Side-chain changes in a minibinder against a glutaredoxin family protein

The target is a glutaredoxin family protein from Betaproteobacteria.

Target sequence: MRLTLLSRTYCHLCHEMEQQVRARLPQGWGLEVVDIDQHPQLESQYDEQVPVLLAGEQELFHHFFDPAQWQAFLGRRGIG

Starting minibinder sequence: GFSPKQLRLLEAFRKVIRENPGGSAREILEALEKEIEEGDFVSVSEEEFREVMRELKEEFPEQKVRSALGMAFSYHLSLKRQ

A model of the two together, with the target as the first chain:
């Protein structure tokens, strides 16, 4: 599974979410970090929401890492 | 219309942006963070802060300013998480 973190440079919350996701990634999963300010369509859509954690097109949560939503997502994927 | 606190936030941020015309997004952000901390703005609600940021982004459409404002919003959220 490859997750996407919509992020921004110099964003404390974005750094925190990246660290929390990387610490909890199942083996063999990946995380792609995307700077929304390099992509006008993403900036327009997600400017007020970053950091946003996506699985494909599905938002898992935004602004703050959500342990309950993370565990629910893993459960739906048959992990833990 | 904005509340009195929103108007003070708007003017404080407007001043930072106007006084840093050659500033990088990082330099502008650092000044905005200082205003949030030193002013009475930590208590501004998430929605009130967002409304002010939207007004400023319309007034200053330059990408580095938009980016700095987005970063400042994230900083404000981090302070209110408590």
């Amino acid at each position: 599974m490859r997750l996407t973190l919509l992020s921004r440079t110099y964003c404390h919350l974005c750094h925190e979410m990246e660290q929390q996701v990387r610490a909890r990634l199942p083996q063999g999963w990946g995380l792609e970090v995307v700077d929304i300010d390099q992509h006008p369509q993403l900036e327009s859509q997600y400017d007020e929401q970053v950091p946003v954690l996506l699985a494909g097109e599905q938002e898992l949560f935004h602004h703050f890492f959500d342990p309950a939503q993370w565990q629910a997502f893993l459960g739906r994927r048959g992990i833990g | 219309g904005f509340s009195p606190k929103q108007l003070r936030l708007l003017e404080a941020f407007r001043k930072v942006i106007r006084e840093n015309p050659g500033g990088s997004a990082r330099e502008i952000l650092e000044a905005l963070e200082k205003e949030i901390e030193e002013g009475d703005f930590v208590s501004v609600s998430e929605e009130e802060f967002r409304e002010v940021m939207r007004e400023l982004k319309e007034e200053f459409p330059e990408q580095k300013v938009r980016s700095a404002l987005g970063m400042a919003f994230s900083y404000h959220l981090s302070l209110k998480r408590q």

All structures and outcomes here are computed predictions, untested by experiment.

In round 1, the variant with binder changes arginine 54 to serine and phenylalanine 73 to methionine is predicted to bind far worse than the starting design. Arg54 in helix 3 forms a salt bridge with target Glu48, and Phe73 in helix 4 rests against the same glutamate. The variant cannot be placed reliably on the target. Lost support around Glu48 is a plausible cause, but either change could be responsible.

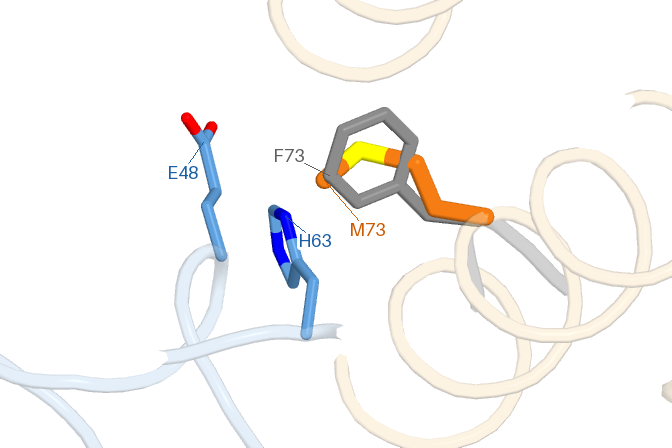
Phenylalanine 73 to methionine near target Glu48 and His63, with the old side chain gray, the new one orange and target residues blue. Each close-up shows one of several predicted models, with close polar atoms joined by dashes; only those that persist from model to model count as bonds in the text.

Binding-wise, the methionine 71 to tyrosine variant of round 2 is predicted to be impaired. Met71 in helix 4 lies against target Arg8 and Tyr10. Tyrosine keeps both contacts and also reaches target Cys11, so its rigid, polar ring may fit poorly despite the extra reach.

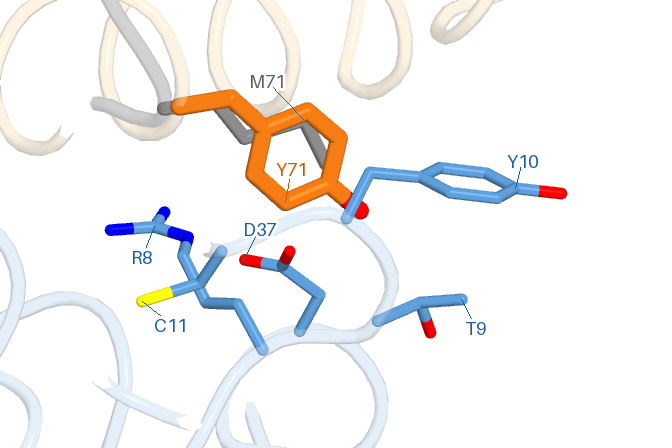
Methionine 71 to tyrosine near target Arg8, Tyr10 and Cys11.

Round 3 changes leucine 77 to tyrosine, and predicted binding goes down sharply. Leu77 in helix 4 sits against target Leu13 and His63, whereas the variant has no dependable bound arrangement. This patch may suit a compact aliphatic group better than a phenol ring.

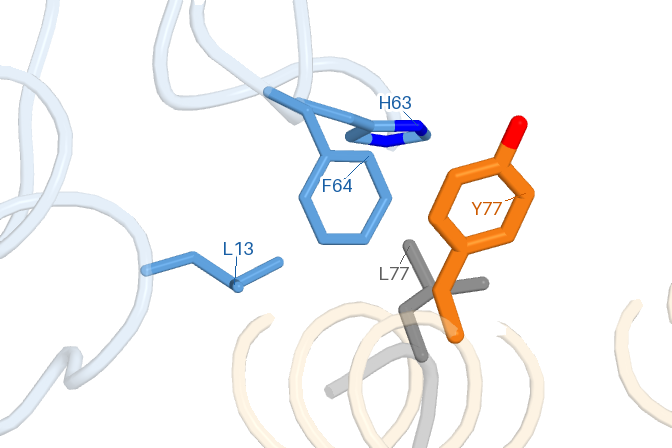
Leucine 77 to tyrosine near target Leu13, His63 and Phe64.

Under arginine 50 to asparagine in round 4, the predicted affinity moves upward. This helix 3 position trades its salt bridge with target Glu48 for a hydrogen bond while staying packed against it. Elsewhere, binder Gln63 gains a hydrogen bond to target Glu43 and binder Phe73 leaves Glu48, suggesting that the shorter amide lets the interface settle differently. This variant becomes the current lead.

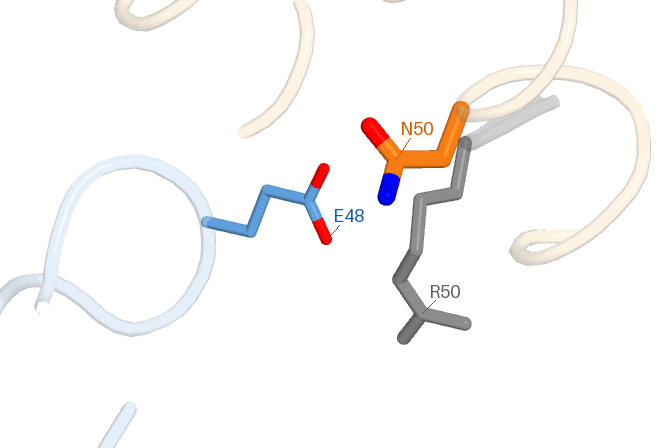
Arginine 50 to asparagine near target Glu48.

The glutamine 63 to arginine variant of round 5 is expected to bind about as well as the current lead. In helix 4, the hydrogen bond to target Glu43 gives way to one with the backbone of target Asp37. Binder Arg66 gains a salt bridge to target Asp47, while binder Met71 loses contact with target Thr9. These shifts may cancel, and Gln63 stays.

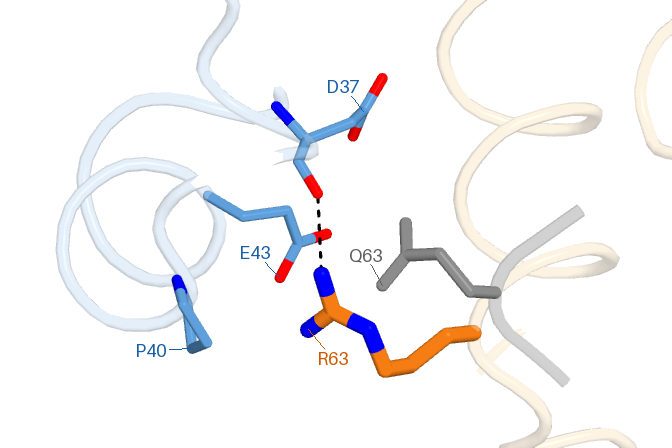
Glutamine 63 to arginine near target Asp37, Pro40 and Glu43.

In round 6, the glycine 70 to leucine variant is severely impaired in modelled binding. Gly70 in helix 4 only grazes target Arg8 and Asp47, and with leucine no credible complex emerges. The helix probably passes too close to the target here to admit a bulky side chain.

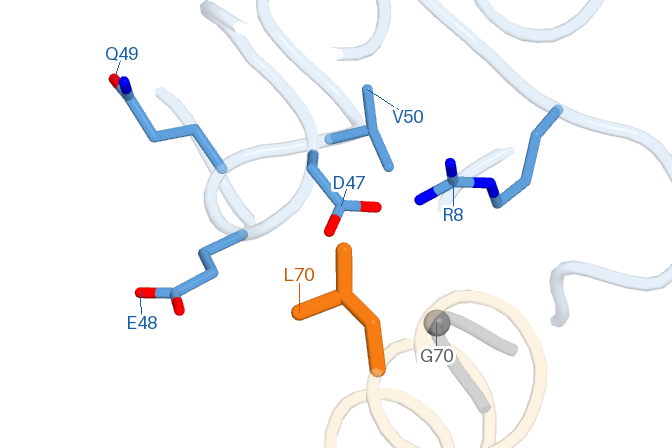
Glycine 70 to leucine near target Arg8, Asp47 and Val50.

Round 7 pairs arginine 26 to glutamate with arginine 81 to tyrosine, and computed binding goes down. Position 26 in helix 2 stays against target Tyr10 and adds a hydrogen bond to it, while position 81 in helix 4 still meets target Phe64. However, binder Gln63 loses its hydrogen bond to target Glu43, and binder Met71 leaves target Thr9. Removing positive charge opposite an acidic target may also hurt, though neither change is isolated.

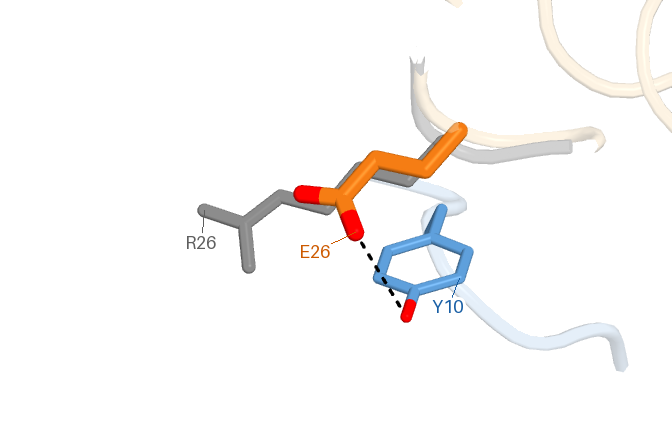
Arginine 26 to glutamate near target Tyr10.

Under serine 43 to aspartate and methionine 71 to leucine in round 8, the expected affinity rises. Binder position 43 lies in a loop and makes no lasting target contact in either form. Leu71 keeps target Arg8 and Tyr10 and exchanges Thr9 for Cys11, while the hydrogen bond from binder Gln63 to target Glu43 lapses. Branched, nonpolar leucine may fit this target loop better than methionine or tyrosine, but the aspartate could contribute too. Both changes enter the current lead.

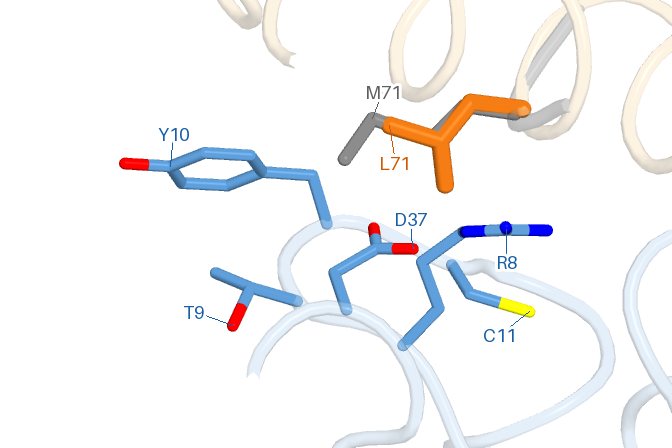
Methionine 71 to leucine near target Arg8, Thr9, Tyr10 and Cys11.

The serine 74 to proline variant of round 9 is predicted to bind far worse. Ser74 lightly brushes target Cys11, Leu13 and Val50, and the variant finds no reliable placement. Proline lacks a backbone amide hydrogen and probably distorts helix 4, which supplies much of the interface.

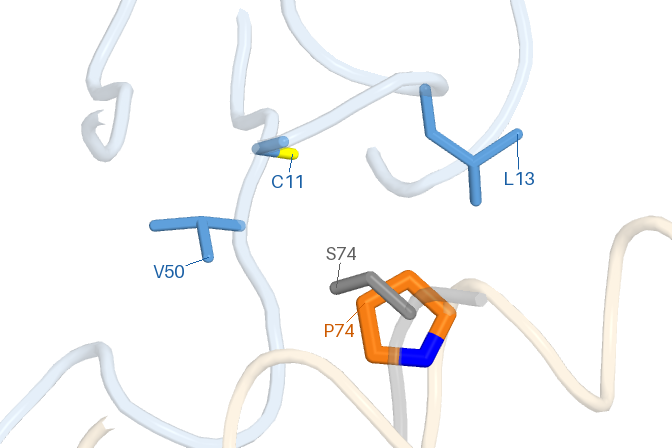
Serine 74 to proline near target Cys11, Leu13 and Val50.

In round 10, the variant combining arginine 26 to methionine and arginine 66 to lysine is greatly impaired in predicted binding. Met26 preserves the contact with target Tyr10. In helix 4, however, Arg66 forms a salt bridge with target Glu43, whereas Lys66 has no steady partner. Lysine keeps the charge but may lack the reach and geometry of the guanidinium group; a cost from Met26 cannot be excluded.

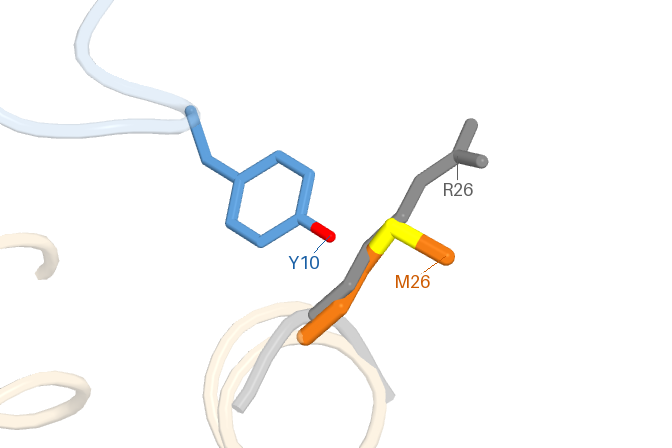
Arginine 26 to methionine near target Tyr10.

Round 11 changes asparagine 50 to glycine and serine 67 to arginine, and modelled binding goes down. Gly50 gives up the hydrogen bond and most of the contact with target Glu48, although binder Phe73 returns to that residue. In helix 4, Arg67 replaces a hydrogen bond to target Asp37 with packing and a salt bridge. The lost amide, or a more flexible helix 3, may outweigh that bridge, but the arginine could itself be unfavorable.

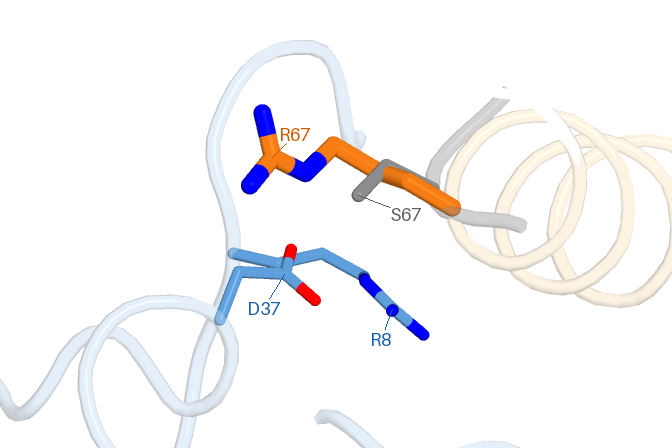
Serine 67 to arginine near target Arg8 and Asp37.

Under serine 78 to glutamate in round 12, the computed affinity moves upward. Ser78 in helix 4 contacts only target Leu13. The longer glutamate retains that contact, lies along target His12 and hydrogen bonds to it, which probably accounts for the gain. Glu78 joins the current lead.

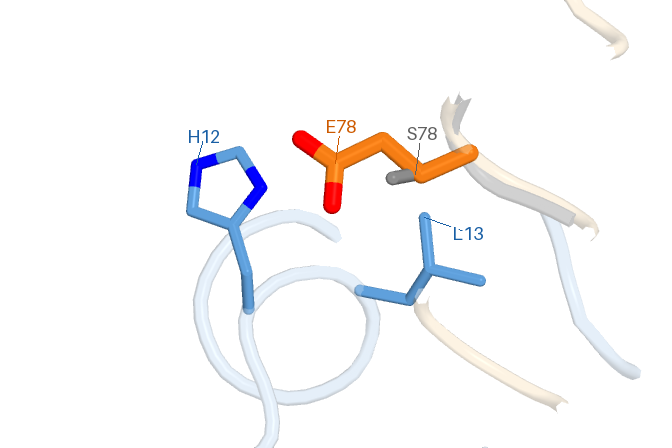
Serine 78 to glutamate near target His12 and Leu13.

In round 13, the variant with leucine 29 to glutamine and glutamate 37 to arginine is predicted to bind better. Both positions lie in binder helix 2. Leu29 hardly reaches target Tyr10, whereas the glutamine amide hydrogen bonds to its backbone, and binder Phe73 regains target Glu48. Binder position 37 has no stable contact before or after, though its charge reversal could help at a distance. The contributions are not separated, and both changes are carried forward.

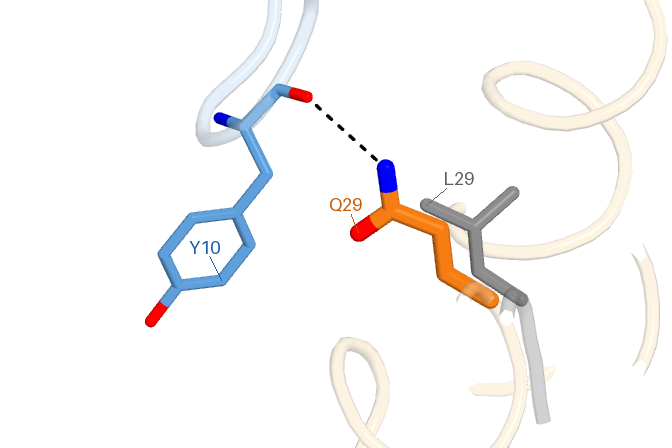
Leucine 29 to glutamine near target Tyr10.

Binding-wise, the serine 74 to aspartate variant of round 14 is predicted to be severely impaired. No trustworthy complex is obtained. Serine sits close to target Cys11, Leu13 and Val50, and burying a carboxylate among these largely nonpolar residues would probably carry a heavy desolvation cost.

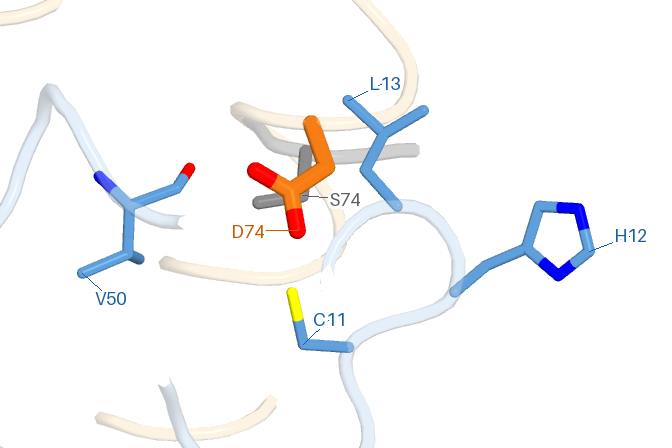
Serine 74 to aspartate near target Cys11, His12, Leu13 and Val50.

Round 15 changes glutamate 78 to histidine, and expected binding falls steeply. His78 keeps target Leu13 and hydrogen bonds to target Glu16, but abandons His12. Other contacts rearrange: binder Asn50, Arg66 and Ser74 gain interactions, while Gln63 and Phe73 lose those with target Glu43 and Glu48, respectively. The result suggests that pairing glutamate with target His12 is worth more than the new contacts.

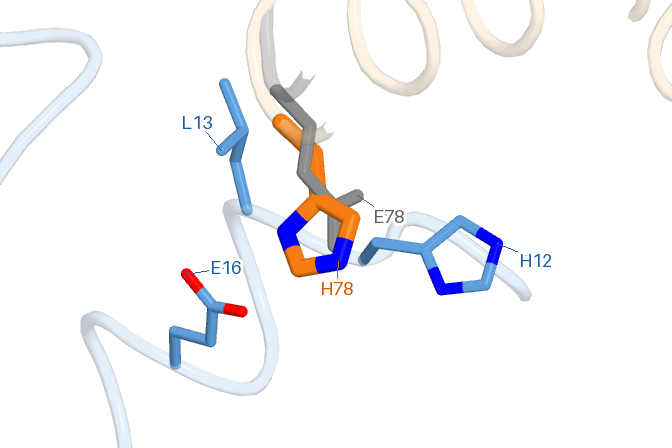
Glutamate 78 to histidine near target His12, Leu13 and Glu16.

Under arginine 26 to lysine in round 16, the predicted affinity is essentially unmoved. Both residues lie against target Tyr10, and their long, positively charged side chains appear interchangeable here. The current lead keeps Arg26.

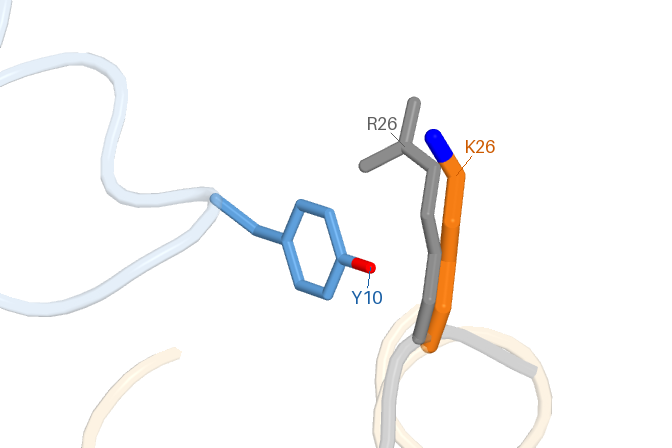
Arginine 26 to lysine near target Tyr10.

The asparagine 50 to tyrosine variant of round 17 is modelled to bind far worse. Asn50 now only rests against target Glu48, and tyrosine adds a hydrogen bond to it. However, binder Arg54 loses its salt bridge with Glu48, and binder Lys57 comes close to the like charge of target Arg8. The large ring seems to disturb the neighboring charged residues.

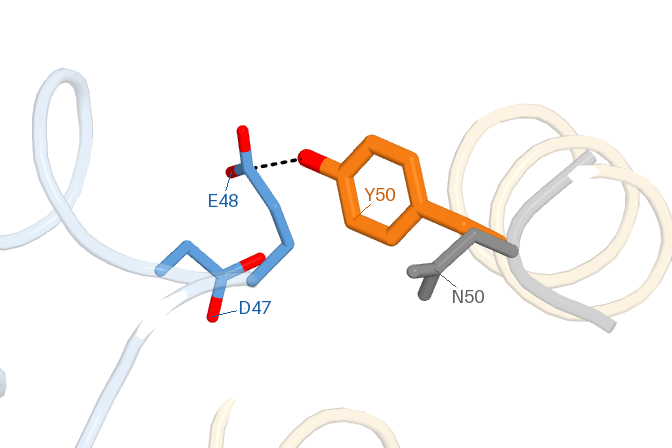
Asparagine 50 to tyrosine near target Asp47 and Glu48.

In round 18, the variant with asparagine 50 to tyrosine and arginine 81 to tryptophan is strongly impaired in computed binding. Tyr50 again hydrogen bonds to target Glu48 while the bridge from binder Arg54 disappears. Trp81 stays against target Phe64 but cannot reproduce the arginine's salt bridge with target Glu16. Because Tyr50 alone causes a large drop, the cost of tryptophan is uncertain.

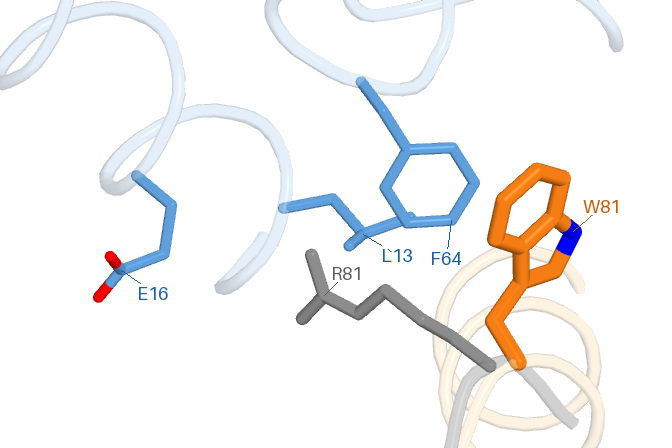
Arginine 81 to tryptophan near target Leu13, Glu16 and Phe64.

Round 19 combines serine 67 to histidine with leucine 77 to tyrosine, and predicted binding goes far down. His67 spreads across target Arg8, Thr9, Tyr10 and Asp37, moving its hydrogen bond from Asp37 to the Thr9 backbone. Tyr77 meets target His63 and Phe64 and hydrogen bonds to the former, but leaves Leu13. Binder Glu78 also approaches the like-charged target Glu16, and binder Gln63 loses target Glu43. Tyr77 may explain much of the loss, given round 3, but the histidine is never tested alone.

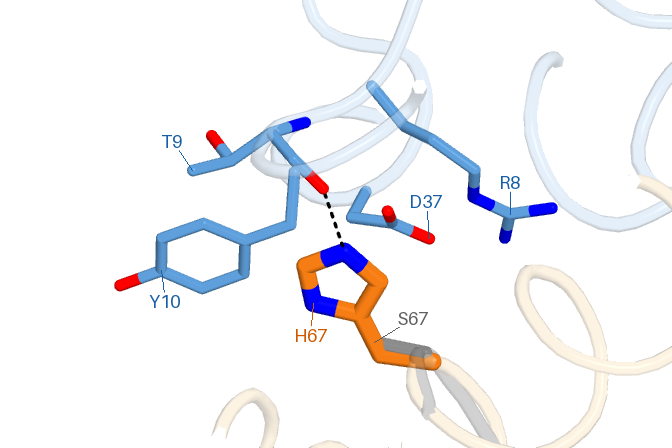
Serine 67 to histidine near target Arg8, Thr9, Tyr10 and Asp37.

The best design overall is the lead from round 13, which carries Gln29, Arg37, Asp43, Asn50, Leu71 and Glu78. It is predicted to bind far better than the starting design, and its interface is modelled with confidence.

Final minibinder sequence: GFSPKQLRLLEAFRKVIRENPGGSAREIQEALEKEIREGDFVDVSEEEFNEVMRELKEEFPEQKVRSALGLAFSYHLELKRQ

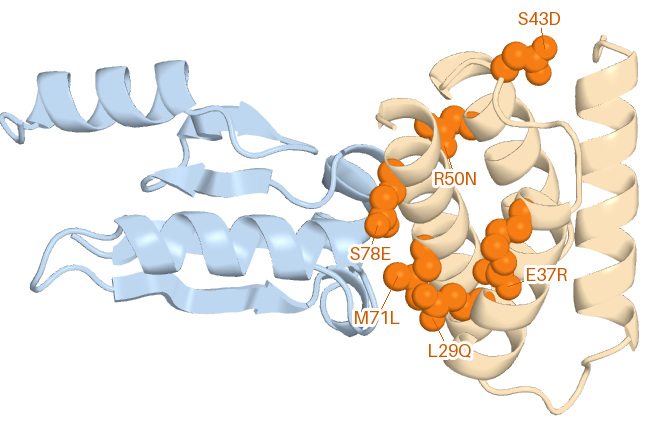
The whole final complex, with the target pale blue, the binder pale orange and side chains that differ from the start as orange spheres.

The predictions favor a binder whose helix 4 carries the interface with compact nonpolar side chains: Leu71 against target Arg8, Tyr10 and Cys11, and Leu77 against target Leu13 and His63. Beside them, binder Phe73 covers target Glu48 and His63, and a glutamate at 78 reaches target His12. From helix 2, arginine or lysine at 26 and a hydrogen-bonding glutamine at 29 engage target Tyr10.

Opposite the target's acidic residues, the predictions favor basic or neutral polar partners. Binder Asn50 and Arg54 meet target Glu48, Lys57 meets target Asp47, Gln63 and Arg66 meet target Glu43, Ser67 meets target Asp37, and Arg81 meets target Glu16. Several of these preferences rest only on modelled contacts or paired changes.

The predictions also favor keeping binder Gly70 and Ser74 small. They disfavor bulk at 70, proline or aspartate at 74, tyrosine at 50, 71 or 77, and histidine at 78. A new hydrogen bond tends not to raise predicted affinity when established contacts are lost along the way.